Client: The target is GDP-mannose pyrophosphatase from Bacteroidota.

Target sequence: MFWKTLSSDYISNHIYFTARRDKCQRDDGTIVDPYFVVELPTSATALALTTDNRVIMVKQYRHPIGEVILETPGGFIDPGEDFAIGMNRELLEETGYSFQSIEPLGRVAANPGVLNNYTELFLARGGVKQQDQMLDHNEEIEVVEISIDDLKEMLLRGDIKQSLHVNCIFYALLKMGQITFNNQGITSPTT

Starting binder: GPSVAEIRNDFLRNALDQFFERNGLDPDDPEAFAQFQKQAAPLVKLYQEIGDDDEPFDFESLR

Structure prediction before any mutation:
Amino acid sequence: MFWKTLSSDYISNHIYFTARRDKCQRDDGTIVDPYFVVELPTSATALALTTDNRVIMVKQYRHPIGEVILETPGGFIDPGEDFAIGMNRELLEETGYSFQSIEPLGRVAANPGVLNNYTELFLARGGVKQQDQMLDHNEEIEVVEISIDDLKEMLLRGDIKQSLHVNCIFYALLKMGQITFNNQGITSPTT
Amino acid sequence: GPSVAEIRNDFLRNALDQFFERNGLDPDDPEAFAQFQKQAAPLVKLYQEIGDDDEPFDFESLR
């Protein structure tokens, strides 16, 4: 069920917004035109834990939604950059922490009907504050530290608005044994 | 807690294994190891600056 790309025309080729219009053909000869694609680099994000298992989160203003939201730290991976190396670089730049391990949790596509990229998900452990943030003039990022229990409560309340970060947190908590799948139904009335 | 050098070494060992796996590279291939060194060198320089350490890092110590 793969389609053929017959032609592509770029609507925008700006470094901050790359978008194209494709003409595609299905196996049965049906033409799909236009199909719009927005191009983004590979991105990465991590649930980041200090050596005493505190969670490092960031607050940023997100202009498209007009809100300051709480997020897992992360950013774009440079072309050709190894994912774990790029994740560590982003964590150090954004938070000032370096981590003893950065373990892959998998990858997800934020919006594969429009976006052509994947986001690499990580669990970063053994974090120690090394320096002040190394932010560009165009970045305004506040680092906050929360407990794992507070993070779980925030997750259940829907306080984490970025879906990729919700995915990262859930996969990380599963990897850590902090949550598990349970198909037995009723086990205990405790909270 | 761990020193900057301990954090660097733990991370680089972990990242080296991931690099071989992710790229389908043979851990015994000297070209594969050289590729990792090239990509990791900027980060190693940042660790040296943080730790105020002028000694060249020996990537062979990761093996």

Consultant: Every structure and change in binding discussed here is a computer prediction rather than a measurement.

Client: What does the binder mutation Q39R do in the first trial?

Consultant: It weakens the modelled interaction. Gln39, in the binder's second helix, hydrogen-bonds to the backbone of Gly80 and Asp82 in a target loop. The arginine variant cannot be placed reliably, so losing those bonds is only a possible cause. The starting design remains the current lead.

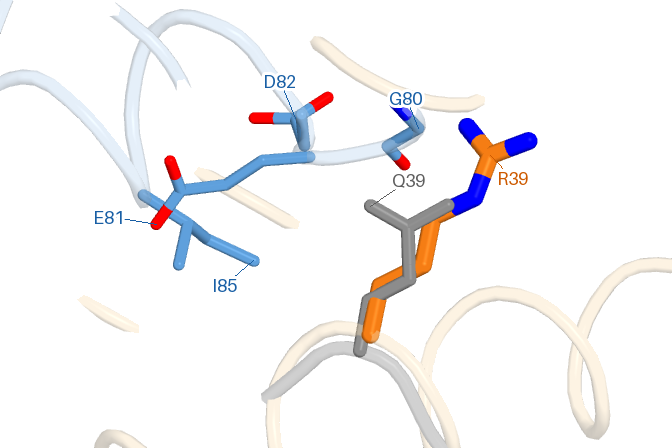
Q39R beside target Gly80, Glu81 and Asp82, with the old side chain gray, the new one orange and target residues blue. In every panel, a dashed line is a polar contact in that particular model; a bond that most other predictions lack is treated as absent in the text.

Client: What about A40R, next door?

Consultant: The modelled interaction gets much weaker. Binder Ala40 just grazes target Ile85, and with arginine there is no dependable picture of the complex. A long, charged side chain may fit poorly so near that hydrophobic residue.

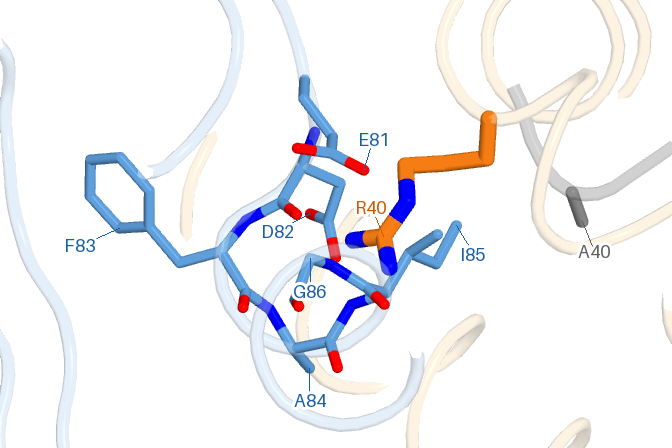
A40R laid onto the earlier design's pose, near target Asp82, Ala84 and Ile85.

Client: And A40Q?

Consultant: Again the modelled interaction is far weaker, and the binder's placement is uncertain. Glutamine is neutral, so charge alone cannot explain both results. The space beside target Ile85 probably suits something small and nonpolar, and alanine stays.

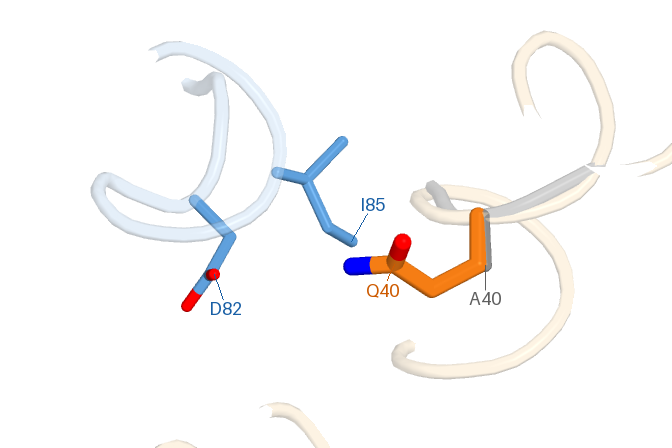
A40Q overlaid on the earlier pose, with target Asp82 and Ile85.

Client: How does Q18L fare, in the first helix?

Consultant: It strengthens the modelled interaction and becomes the current lead. Binder Gln18 hydrogen-bonds to the backbone of target Ile102 and rests against Pro104. Leucine keeps only the proline contact, and binder Arg22 loses its salt bridge to target Asp82. A hydrophobic side chain against the proline ring plausibly outweighs those losses, since it sheds water more readily than an amide.

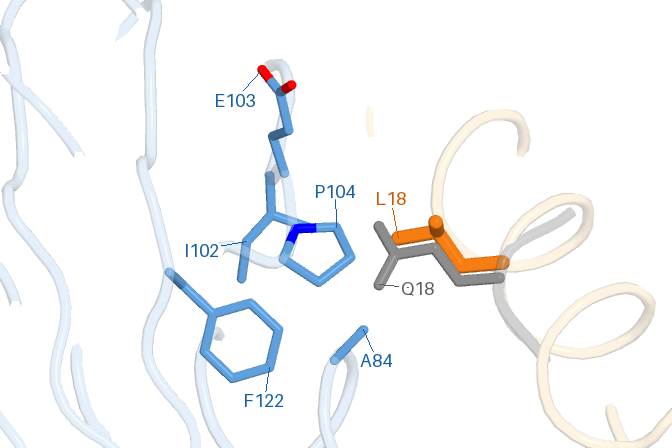
Q18L with target Ile102, Pro104 and Phe122.

Client: With Leu18 in place, what does Q39R do?

Consultant: The modelled interaction weakens, so glutamine stays. Here binder Gln39 lies against target Asp82 and bonds to its backbone, whereas arginine bonds to the backbone of Gly80 instead. Despite the acidic residues in this target loop, no salt bridge appears to repay the lost contact.

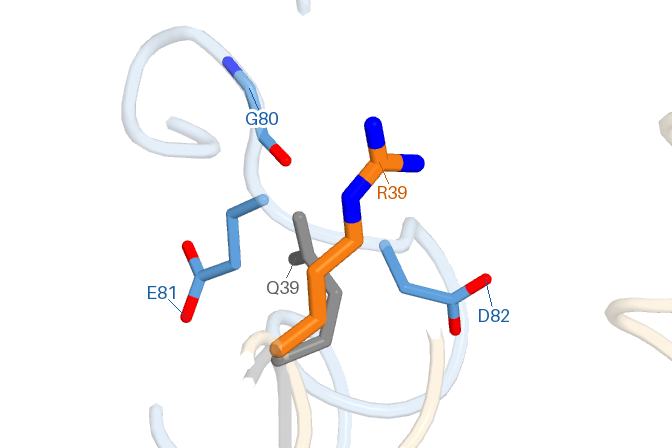
Q39R alongside target Gly80, Glu81 and Asp82.

Client: What happens with D10I?

Consultant: The result is a weaker modelled interaction. Binder Asp10 both touches and hydrogen-bonds to target Gln100. Isoleucine still touches it, but its hydrocarbon side chain cannot form the bond, which may be the cost. Binder Asn14 also stops packing against target Ile102.

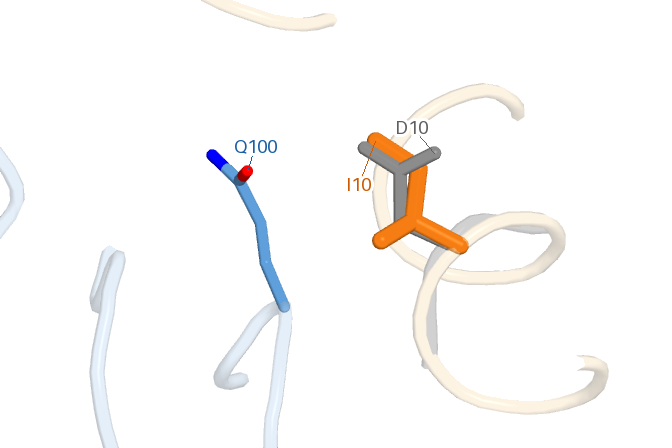
D10I next to target Gln100.

Client: And F11L?

Consultant: That also weakens the modelled interaction. Binder Phe11 spans target Ala84, Ile85, Asn88 and Ile102, and its backbone bonds to that of Gln100. Leucine retains only Asn88, suggesting it is too small to cover the same patch. Binder Ala15 and Ala40 pick up target Ile85, but binder Ile7 slips off target Phe99 and Gln100.

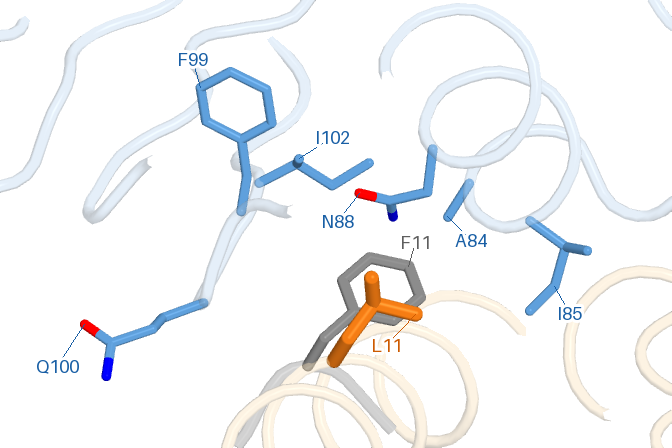
F11L among target Ala84, Ile85, Asn88 and Ile102.

Client: What does V4L do, near the start of the first helix?

Consultant: The modelled interaction gets stronger, and Leu4 joins Leu18 in the current lead. Valine hardly reaches target Gln130, while the longer leucine settles against it. That reach probably helps, although binder Ile50 gives up its own contact with Gln130, and binder Tyr47 leaves target Ser98.

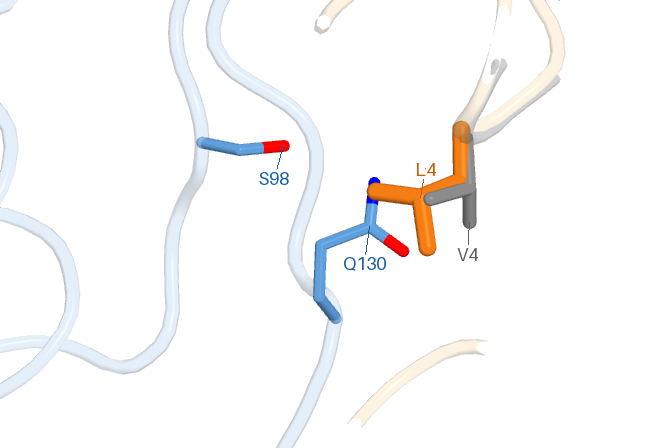
V4L with target Ser98 and Gln130.

Client: How about N14Y?

Consultant: It makes the modelled interaction much weaker. Binder Asn14 sits against target Ser101 and Ile102 and hydrogen-bonds to the Ile102 backbone. Tyrosine preserves the packing but loses the bond. A compact amide seems better matched to this strand's available backbone than a bulky ring.

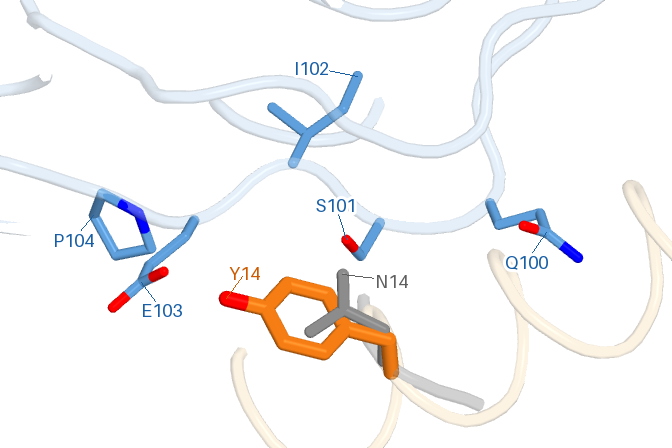
N14Y beside target Gln100, Ser101 and Ile102.

Client: The next trial combines P2E, L4V, D10F and L18Q. What comes of it?

Consultant: A far weaker modelled interaction, so none is kept. Binder Pro2 touches target Thr51, Gln100 and Val128, and glutamate trades that for a hydrogen bond to Gln100. Binder Phe10 meets Gln100 without aspartate's bond, and Val4 still reaches target Gln130. Binder Gln18 leaves target Pro104 to bond with the Ile102 backbone, while binder Asn14 loses its hold on that strand. Two earlier gains are reversed here, but the blame cannot be pinned on any one mutation.

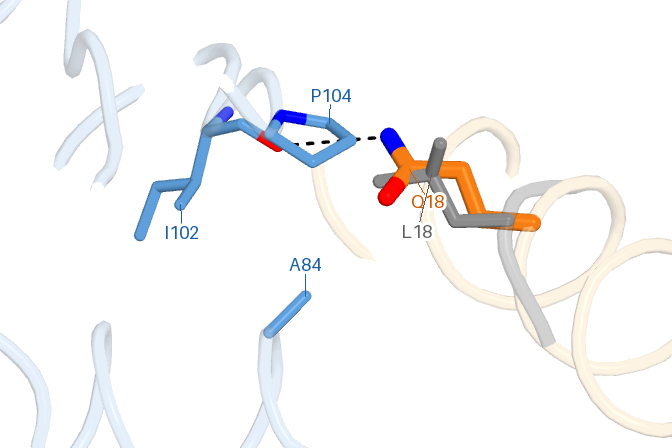
L18Q near target Ala84, Ile102 and Pro104.

Client: What about I7N?

Consultant: With that, the modelled interaction strengthens, and Asn7 enters the current lead. Binder Ile7 lies against target Ser98, Phe99, Gln100 and Val128. Asparagine keeps all but Val128 and adds hydrogen bonds to the Ser98 side chain and the backbones of Ser98 and Gly126. It likely helps by pairing with polar groups that isoleucine can only cover. In the binder's second helix, Leu43 and Leu46 also gain contact with target Arg89.

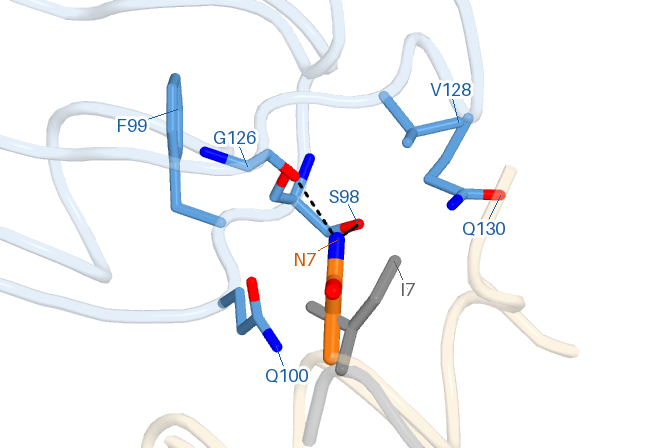
I7N amid target Ser98, Phe99, Gln100, Gly126 and Val128.

Client: And L4V, D10S, Q39R and A40Q together?

Consultant: The modelled interaction weakens sharply. In the current lead, these binder positions meet target Gln130, Gln100, the loop around Asp82 and, faintly, Ile85. The variant has no trustworthy placement, so its contacts are unknown. A40Q is a suspect, given its earlier result alone, but this trial does not isolate it.

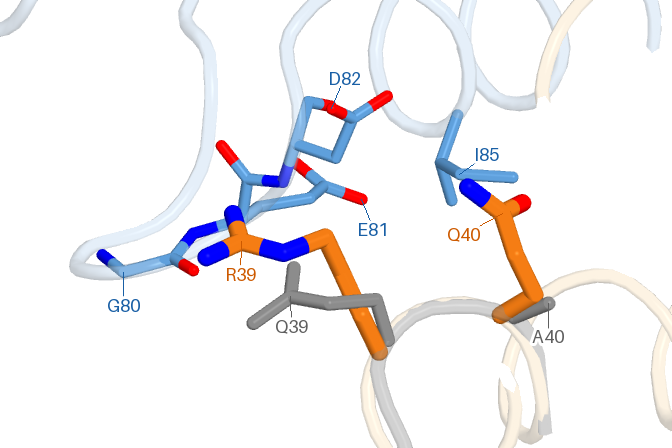
Q39R and A40Q superimposed on the earlier pose, by target Gly80, Asp82 and Ile85.

Client: What does F11E do?

Consultant: It leaves the modelled interaction much weaker. Glutamate keeps target Asn88, reaches Ser98 and bonds to the Phe99 backbone, but gives up the ring's contacts with Ala84 and Ile102. Binder Asn7 also loses its packing on target Ser98 and Phe99 and its bond to the Ser98 backbone. In this setting, the new polar contacts apparently fail to compensate.

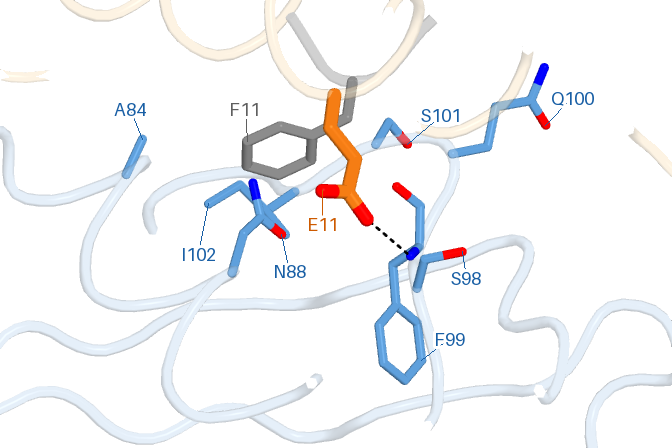
F11E with target Ala84, Asn88, Ser98, Phe99 and Ile102.

Client: How does Q39R behave now that Leu4 and Asn7 are present?

Consultant: The modelled interaction is essentially unchanged, and the current lead stands. Arginine stays against target Asp82 but lacks glutamine's bonds to the Gly80 and Asp82 backbones. The contacts don't explain why the earlier penalty disappears.

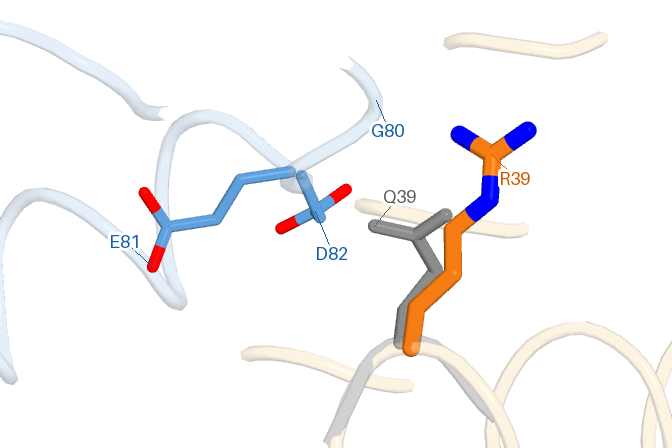
Q39R by target residues Gly80 through Asp82.

Client: And D10I on this same design?

Consultant: Here the modelled interaction becomes far weaker. Isoleucine again touches target Gln100 without aspartate's hydrogen bond. This time binder Asn14 also loses its backbone bond to target Ile102, along with its packing there and on Ser101. That wider disturbance may explain the larger drop, despite a new bond from binder Asn7 to target Gln100.

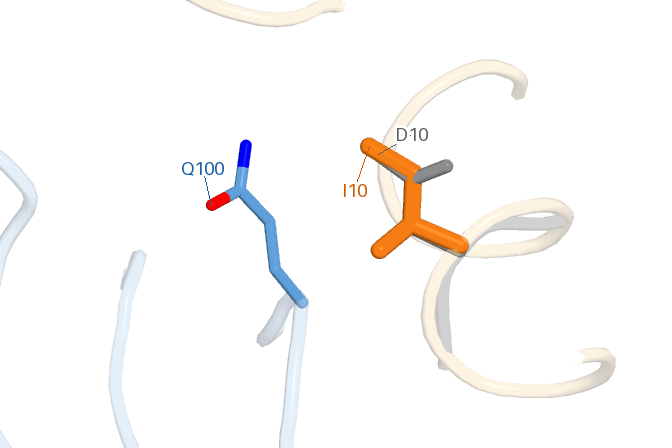
D10I and the target's Gln100.

Client: What about L4I?

Consultant: The modelled interaction gets weaker, so leucine stays. Both isomers touch target Gln130, but binder Asn14 loses its packing on target Ile102, and binder Leu46 parts from target Arg89. Isoleucine branches closer to the backbone and might shift the helix, though the local contacts give no clear reason.

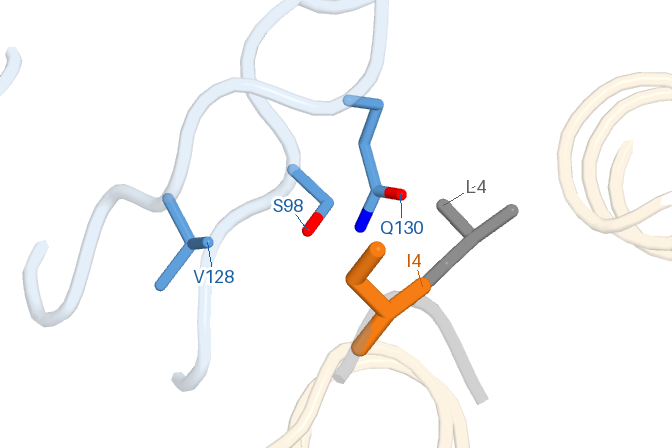
L4I near target Ser98, Val128 and Gln130.

Client: What happens when D10I, F11E, Q39R and E49K come together?

Consultant: The modelled interaction gets stronger, and all four are carried forward. Binder Glu49 has no lasting target contact, whereas Lys49 lies against target Met134, perhaps through its long hydrocarbon stem. Binder Ile10 touches target Gln100 without the old hydrogen bond. Binder Glu11 trades target Ala84 and Ile102 for Ser98 and a bond to the Phe99 backbone, keeping Asn88. Binder Arg39 rests on target Asp82, now bonded backbone to backbone.

The neighbours adjust too: binder Asn7 drops its bonds to target Ser98 and bonds to Gln130, while binder Asn14 bonds to the target's Gln100 backbone. Made singly on the same design, D10I and F11E are strongly unfavorable and Q39R is neutral, so the mutations seem to depend on one another. E49K is never tried alone and cannot take the credit.

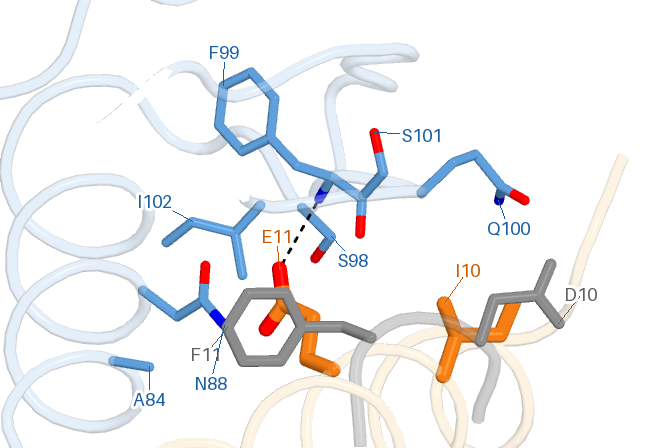
F11E and D10I with target Asn88, Ser98, Phe99 and Gln100.

Client: Which design is best overall?

Consultant: That one, carrying V4L, I7N, D10I, F11E, Q18L, Q39R and E49K. Its modelled interaction is much stronger than the starting design's, and its interface is predicted with confidence.

Final binder: GPSLAENRNIELRNALDLFFERNGLDPDDPEAFAQFQKRAAPLVKLYQKIGDDDEPFDFESLR

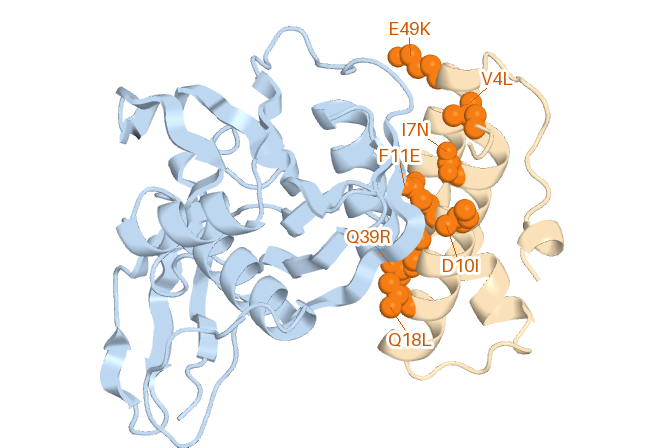
The whole final complex, with the target pale blue, the binder pale orange and side chains that differ from the start as orange spheres.

Client: So what does this target want from a binder?

Consultant: Along the binder's first helix, the predictions favor polar side chains that can hydrogen-bond to the target: Asn7 to Gln130, Glu11 to the Phe99 backbone and Asn14 to the Gln100 backbone. Nonpolar contacts accompany them, with binder Ile10 on target Gln100 and binder Leu18 on target Pro104. Leucine is also preferred over valine or isoleucine at position 4, although it is not among the final contacts.

The second helix supplies mostly hydrophobic packing. Binder Phe36, Ala40 and Leu43 gather around target Ile85, while binder Leu46, Tyr47 and Ile50 cover target Leu92. Binder Arg39 and Lys49 reach target Asp82 and Met134, respectively. Most of these positions are never varied, so their importance is inferred from the structure.

The predictions argue against long polar residues at position 40, tyrosine at 14 and leucine at 11. They also disfavor introducing Ile10 or Glu11 alone: hydrogen-bonding Asp10 and aromatic Phe11 are preferred unless D10I, F11E, Q39R and E49K come as a set.